Reading an antibody interface with a bacterial lactoylglutathione lyase-like lyase

A proline on a strand of the target, a bacterial lactoylglutathione lyase-like lyase, meets aromatic rings from both chains of this antibody Fv. Around it lie several lysines and a helix bearing glutamates.

Target sequence: MLDHAILTVSNIEVSVAFYEAALKPLSIKFLAPYKGSDGHPDLWGFGTGKNIFFWLKHGKPHPEAIHLGFVAESNDVVDAFYKASIAAGAKENISPRARIEYYPGYYAADVFDPDGYSFEAVHKN

Starting Fv: VH: EVQLVQSGAEVKKPGASVKVSCKASGYTLIDNGMHWVRQAPGQGLEWIGGILLERDAIFYRRKFQGRVTMTADTSTSTVYMELSSLRSEDTAVYYCARETDDAYWVLEYWGQGTLVTVSS VL: DVQVTQSPSSLSASVGDRVTITCRSSQSILFSTAYDRLSWYLHKPGKAPQLLIYEASTRASGVPDRFSGSGSGTDFTLTISSLQPEDFATYYCQQFYLDTLTFGQGTKVEIK

Here is the predicted structure of the unmutated complex.
Amino acid sequence: MLDHAILTVSNIEVSVAFYEAALKPLSIKFLAPYKGSDGHPDLWGFGTGKNIFFWLKHGKPHPEAIHLGFVAESNDVVDAFYKASIAAGAKENISPRARIEYYPGYYAADVFDPDGYSFEAVHKN
Amino acid sequence: EVQLVQSGAEVKKPGASVKVSCKASGYTLIDNGMHWVRQAPGQGLEWIGGILLERDAIFYRRKFQGRVTMTADTSTSTVYMELSSLRSEDTAVYYCARETDDAYWVLEYWGQGTLVTVSS
Amino acid sequence: DVQVTQSPSSLSASVGDRVTITCRSSQSILFSTAYDRLSWYLHKPGKAPQLLIYEASTRASGVPDRFSGSGSGTDFTLTISSLQPEDFATYYCQQFYLDTLTFGQGTKVEIK
Repeated sequence: MLDHAILTVSNIEVSVAFYEAALKPLSIKFLAPYKGSDGHPDLWGFGTGKNIFFWLKHGKPHPEAIHLGFVAESNDVVDAFYKASIAAGAKENISPRARIEYYPGYYAADVFDPDGYSFEAVHKN
Repeated sequence: EVQLVQSGAEVKKPGASVKVSCKASGYTLIDNGMHWVRQAPGQGLEWIGGILLERDAIFYRRKFQGRVTMTADTSTSTVYMELSSLRSEDTAVYYCARETDDAYWVLEYWGQGTLVTVSS
Repeated sequence: DVQVTQSPSSLSASVGDRVTITCRSSQSILFSTAYDRLSWYLHKPGKAPQLLIYEASTRASGVPDRFSGSGSGTDFTLTISSLQPEDFATYYCQQFYLDTLTFGQGTKVEIK
């Protein structure tokens, strides 16, 4: 099981605001900073409750190197994720739909973040 | 039951340092962040900083940066706040406060307070 | 730093009164469009502060339902629907923004 991911973004405040809005339908929010020391970078943590699993750090983005998918609890949550992401300024990629080319019941939407990272919310029926 | 028990009152001269302890019981110290808040006579509450032990991260309010050091000793379940280069304006009751179980940076449990008096 | 300003700085009220305290943040509304990170505390002389409300409207465990919080963005309200004898105290709002906690200056609720 993946414990966490760290994404390098060009502007922390922009990306924190973006992901707060985009991930709200998934109940994922900014929870806490982590102040770097002794060679560790500053991090900005997203998650649920006190479980932080998605971190941002400042640096040079590499949007071609990674694609992340977030679990959605229903097709309606996937739809809400896409709408919220576009309203937050995401670039559209794949509007919400069944992805039967993967398997029957795969339902997902995909957007680009401020740095060009592609992100997906997926519900598996 | 969560309890935070602080060290006793201190009287210090300007320019000295003070180290206040906060002994925690009723939970595992590394599970929740610990913060320090003070109240000077006739004033409101003022956040000094906090330590998130699960992340080994320390945060200080900019005003105190360079004068405050926060540390923890998990073997004794104790958090410390040391304030140096004391001034008369640092006279206050100092509280430790623990975060809630379900939210960061929300202060649910508080120590009894430690009066620090800075006088010449 | 984010500044939070409470209003009024003090008030007098009787048992049974409805009391309203406001808190205004200098924080940009941009960050608060998703979630509101504002807490309310009660503080009596000689006692430690007590958490009442967090995330603008969530009551802490054991807090009576006469206490309610509302608001979003930069403007927040604590309401005590029917003031009780134990509610005469100083009330503080507290905001978390990125890596900083900021308390309001306090509102003293006194018996009339």

Every structure and change in binding here is predicted by computation, not measured. Binder residues are marked VH or VL and numbered sequentially along each chain, while unmarked residues belong to the target. Each design is built on and compared with the reference, the best design so far.

Problem: VH A57 touches target Y34, VL L30 touches A17, and VL A34 touches E20 and makes a backbone hydrogen bond to K24. Can VH A57I + VL L30W + VL A34T out-bind the starting Fv?

Solution: No, it is predicted to fall short, and no reliable pose emerges. The larger side chains may crowd the interface, but no single mutation can be blamed.

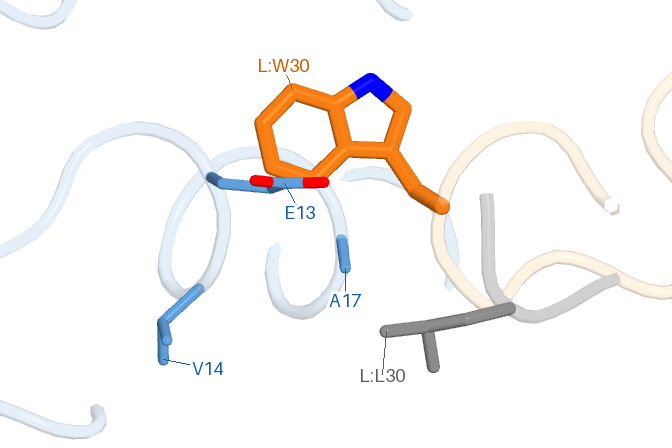
VL L30W is overlaid on the earlier pose near target E13, V14 and A17, with the old side chain gray, the new one orange and target residues blue. Only one of the repeated predictions is pictured each time, with dashes for its possible hydrogen bonds; only those that persist from model to model count as bonds in the text.

Problem: VL D99, in CDR-L3, rests against P33 and forms a salt bridge with K35. Does VL D99Q push predicted affinity up or down?

Solution: Down. The new contacts are uncertain, but a neutral amide cannot keep the salt bridge, which may explain the loss.

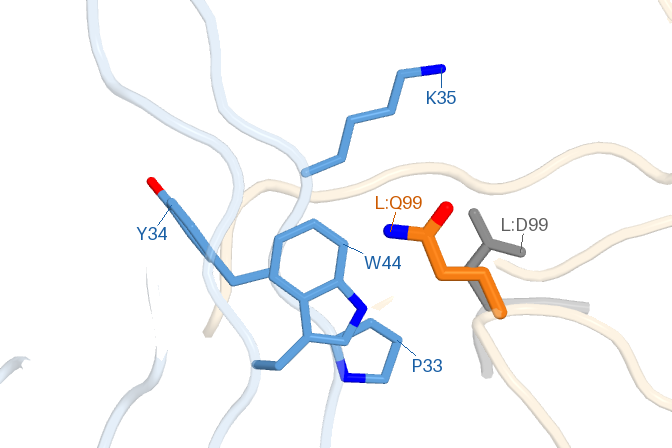
VL D99Q is shown with target P33, Y34, K35 and W44.

Problem: VL L98 only grazes F30, P33 and W44. Does VL L98G bind more tightly or more loosely than the reference?

Solution: More loosely, by prediction, with no dependable pose. Glycine may leave CDR-L3 too flexible as well as removing a little hydrophobic contact.

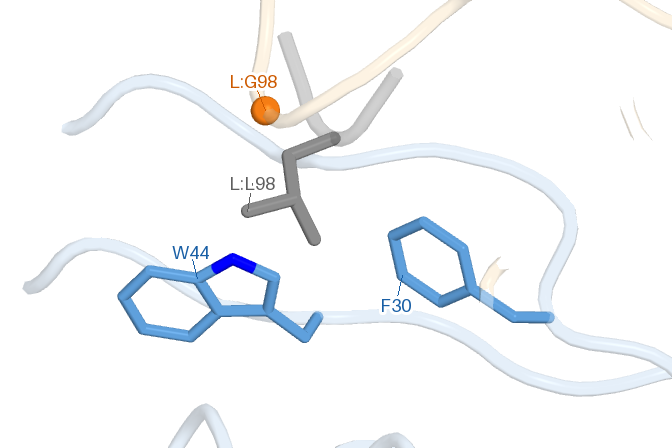
VL L98G is shown with target F30 and W44.

Problem: VH R55 lies against Y34 and W55, with a backbone hydrogen bond to Y34. VL Y35 touches E20, K24 and K29, and VL L98 brushes F30, P33 and W44. Does VH R55H + VL Y35E + VL L98T bind better or worse?

Solution: Worse; predicted binding drops. The complex cannot be placed reliably, though shortening the arginine or bringing a glutamate near E20 could each contribute.

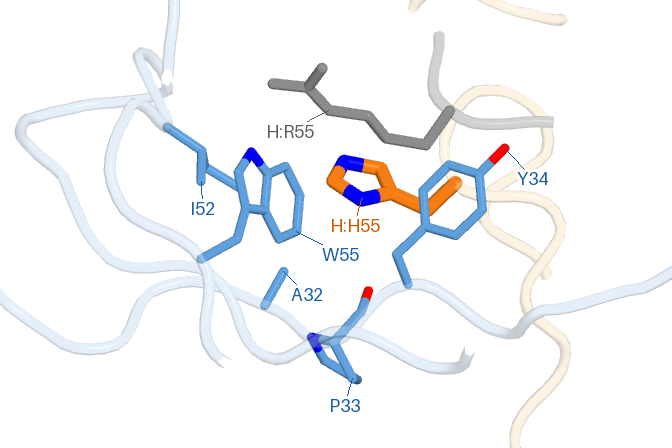
VH R55H is shown with target A32, P33, Y34, I52 and W55.

Problem: VL R37, in CDR-L1, forms a salt bridge with E20 and a hydrogen bond to the F30 backbone. Can VL R37G out-bind the reference?

Solution: No, it falls short in the prediction. Its pose is unresolved, but glycine has no side chain to link the target's helix and strand, a likely cost.

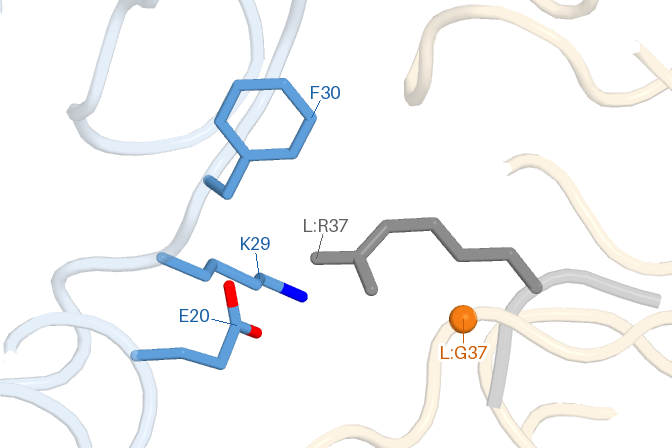
VL R37G is shown with target E20, K29 and F30.

Problem: VL F31, also in CDR-L1, leans on V16 in the helix. Does VL F31G move predicted affinity up or down?

Solution: Up, and this becomes the reference. The glycine makes no lasting target contact. VH R55 loses its hydrogen bond to Y34, VL A34 leaves E20, and VL Y35 leaves K24. These losses do not explain the gain; perhaps the loop settles more easily without the bulky ring.

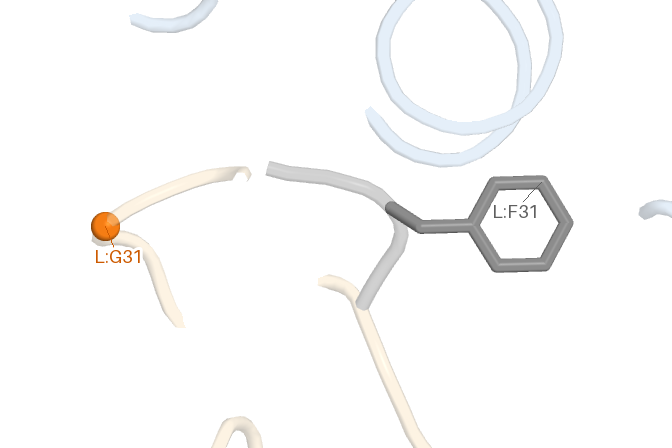
VL F31G is shown with the old binder overlaid on the new pose and no target residue close enough to draw.

Problem: VL D36 sits near E20, another negative charge. Does VL D36N bind more tightly or more loosely than the reference?

Solution: Far more loosely, the prediction says, and no trustworthy pose is found. Easing repulsion ought to help, so that contact does not explain the result. The aspartate may instead serve the loop's shape or attract nearby target lysines.

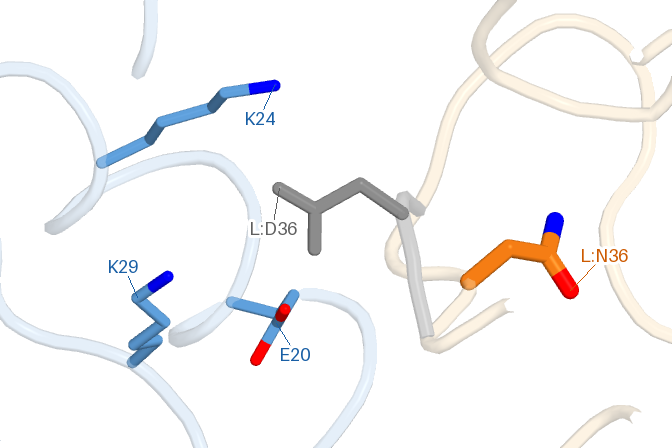
VL D36N is overlaid on the earlier pose beside target E20, K24 and K29.

Problem: VL F96, in CDR-L3, nestles against F30 and P33. Is VL F96D a better or worse binder?

Solution: Worse; computed binding drops. The pose is uncertain, but a small charged group probably suits this nonpolar patch less than an aromatic ring does.

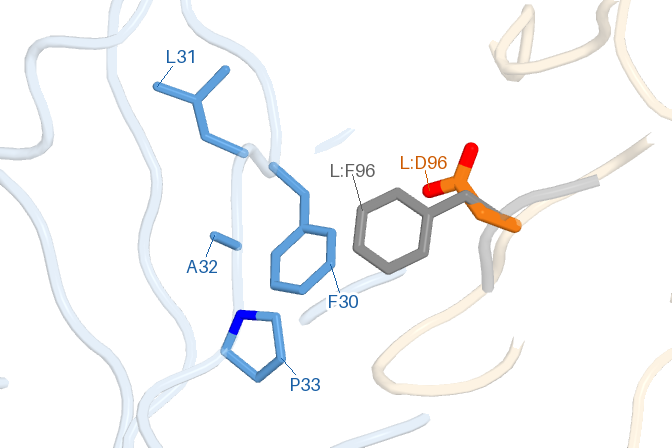
VL F96D is shown with target F30, L31, A32 and P33.

Problem: In the current reference, VL Y97 hydrogen-bonds to E13, VL L98 contacts E13 and V16, and VL D99 touches P33. Can VL Y97N + VL L98I + VL D99A out-bind it?

Solution: No, it is predicted to fall far short, without a settled pose. Changing adjacent residues may disturb how CDR-L3 spans helix and strand, though their effects cannot be separated.

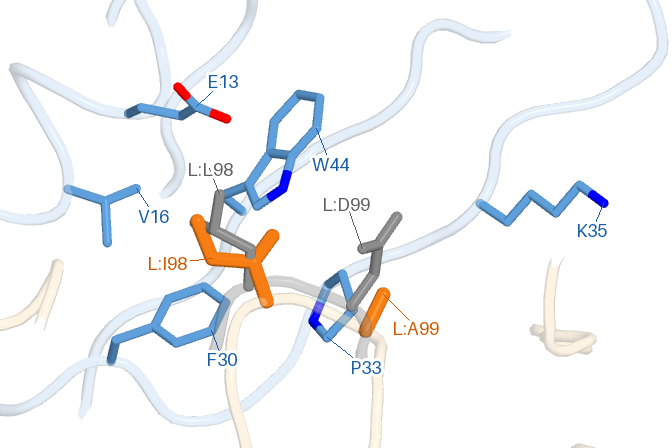
VL L98I and VL D99A are shown with target E13, V16, F30, P33, K35 and W44.

Problem: VL Y35 now has no persistent contact with the target. Does VL Y35N push predicted affinity up or down?

Solution: Up, so it joins VL F31G in the reference. The asparagine makes no stable contact either, but VL A34 regains E20 and VL D99 reaches W44. VL R37 now rests against F30 instead of hydrogen-bonding to its backbone. The benefit seems indirect, perhaps because a smaller residue lets its neighbours fit better.

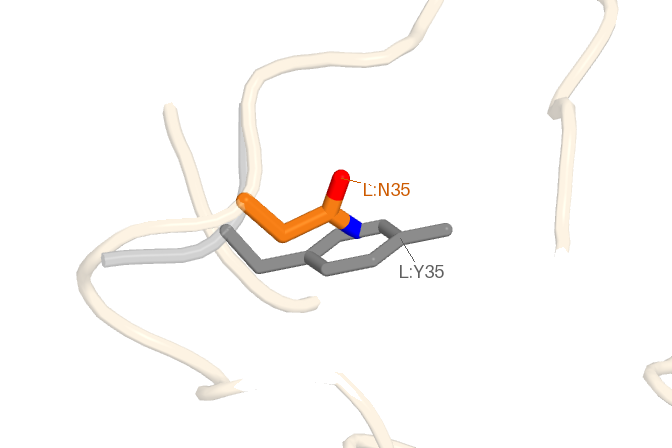
VL Y35N is shown with no target residue near enough to draw.

Problem: VH Y104, in CDR-H3, lies against L31, A32, K50 and I52 and hydrogen-bonds to the K50 backbone. Does VH Y104T bind more tightly or more loosely?

Solution: More loosely, as modelled. Threonine touches K50 and hydrogen-bonds to the L31 backbone, but gives up A32 and I52. VL A34 also loses E20, and VL L98 and VL D99 lose W44. The short side chain probably cannot cover the surface that the ring does.

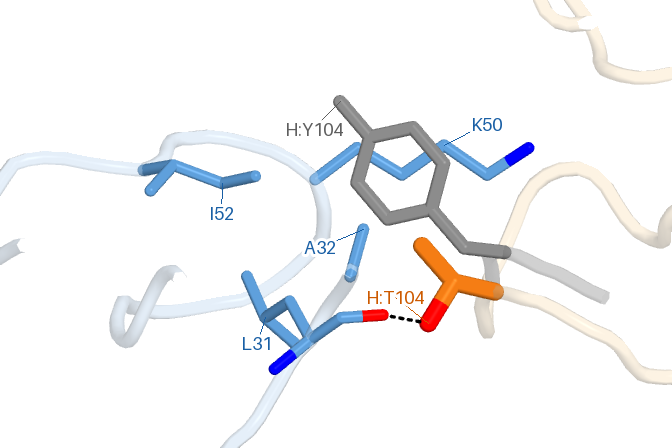
VH Y104T is shown with target L31, A32, K50 and I52.

Problem: VH A57, in CDR-H2, now contacts K35, while VL G31 skims A17 and VL T33 skims K24. Does VH A57S + VL G31V + VL T33Q bind better or worse?

Solution: Better; predicted binding improves, and all three mutations enter the reference. The serine keeps the K35 contact and adds a hydrogen bond to its backbone. Neither new VL residue holds a steady contact, but VL S32 settles against A17 and E20 as VL A34 leaves E20 and A21. The added hydroxyl, the shift in CDR-L1, or both may be responsible.

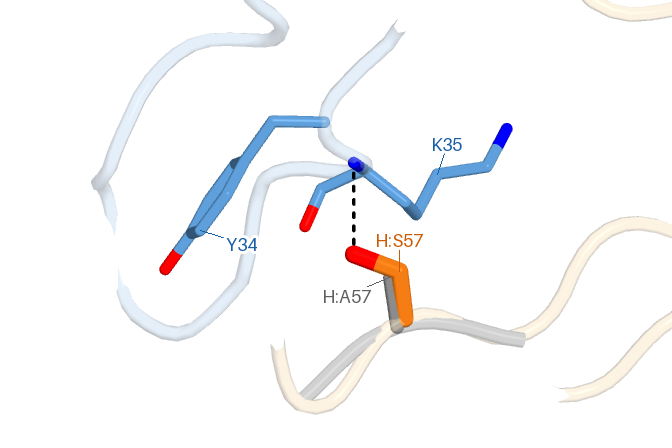
VH A57S is shown with target Y34 and K35.

Problem: VH D31 has no regular target contact, VH I58 grazes K35, and VL R37 pairs with E20 while touching F30. Can VH D31R + VH I58L + VL R37L out-bind the reference?

Solution: No, its predicted binding falls far short. VH R31 just reaches K50, VH L58 still grazes K35, and VL L37 merely brushes E20 and F30. VH E99 gains a salt bridge with K50 and VL A34 gains A21. Losing the E20 salt bridge plausibly outweighs these gains, in line with VL R37G, though the VH mutations may share the blame.

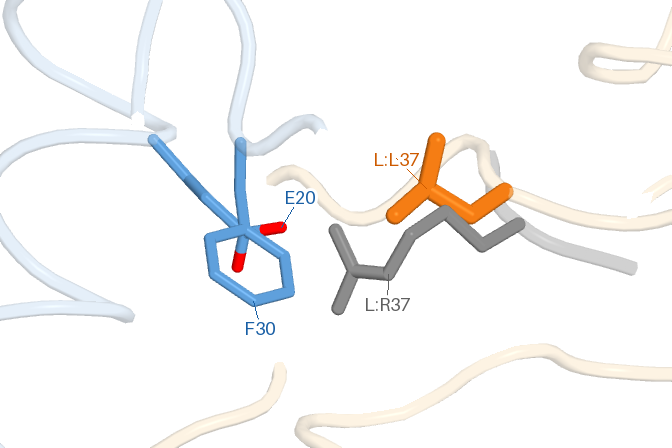
VL R37L is shown with target E20 and F30.

Problem: VH A103 lightly touches K50, VL R37 holds E20 and F30, and VL L98 lies on E13 and V16. Does VH A103L + VL R37Y + VL L98Y send predicted affinity up or down?

Solution: Down, by a large margin. VH L103 still only brushes K50. VL Y37 touches E20 and hydrogen-bonds to it and to the F30 backbone, while VL Y98 adds F30 to the leucine's contacts. VH R55 gains I52 and the K50 backbone, and VH E99 pairs with K50, but VH R55 and VH F59 leave Y34 and VH S57 no longer rests on K35. Neutral hydrogen bonds may replace the E20 salt bridge poorly, although no mutation is isolated here.

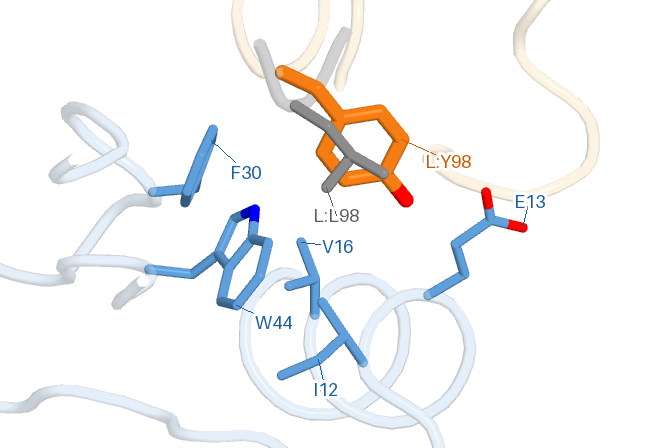
VL L98Y is shown with target I12, E13, V16, F30 and W44.

Problem: VH R55 contacts Y34 and W55, VL S32 contacts A17 and E20, and VL D99 contacts P33. Does VH R55Y + VL S32Y + VL D99V bind more tightly or more loosely?

Solution: Far more loosely in the prediction, with no clear pose to inspect. A tyrosine may not fit where serine meets the helix, and removing the aspartate echoes VL D99Q, but neither cause is established.

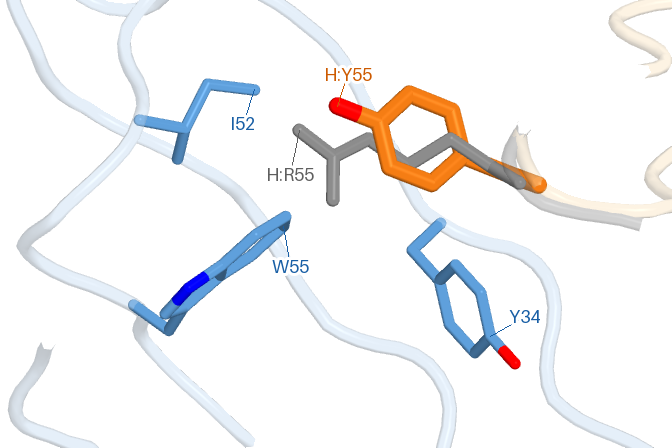
VH R55Y is shown with target Y34, I52 and W55.

The best design overall carries VH A57S + VL F31V + VL T33Q + VL Y35N relative to the start. It is predicted to bind far better than the starting Fv, and its interface is modelled with confidence.

Final Fv: VH: EVQLVQSGAEVKKPGASVKVSCKASGYTLIDNGMHWVRQAPGQGLEWIGGILLERDSIFYRRKFQGRVTMTADTSTSTVYMELSSLRSEDTAVYYCARETDDAYWVLEYWGQGTLVTVSS VL: DVQVTQSPSSLSASVGDRVTITCRSSQSILVSQANDRLSWYLHKPGKAPQLLIYEASTRASGVPDRFSGSGSGTDFTLTISSLQPEDFATYYCQQFYLDTLTFGQGTKVEIK

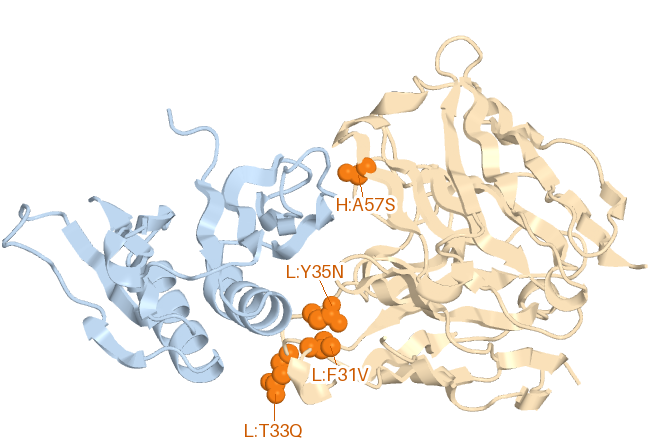
The whole final complex shows the target in pale blue and the binder in pale orange, with side chains that differ from the start as orange spheres.

Against this target, the predictions favor aromatic cover over the strands: VH Y104 on L31, A32, K50 and I52, and VL F96 on F30 and P33. VH F59 and VH W105 also meet P33, though neither is varied. They favor complementary charges too, with VL R37 facing E20, and VL D36 and VL E55 both pairing with K29 in the final complex. Keeping VL L98 and VL D99 is favored, while support for arginine at VH 55 and serine at VH 57 and VL 32 comes only from combined mutations.

At VL 31 and VL 35, the predictions prefer smaller residues to aromatic rings, even without direct contact. They argue against shrinking VH Y104, putting an acid in place of VL F96, stripping VL L98 to glycine, or removing the charge from VL D36, VL R37 or VL D99.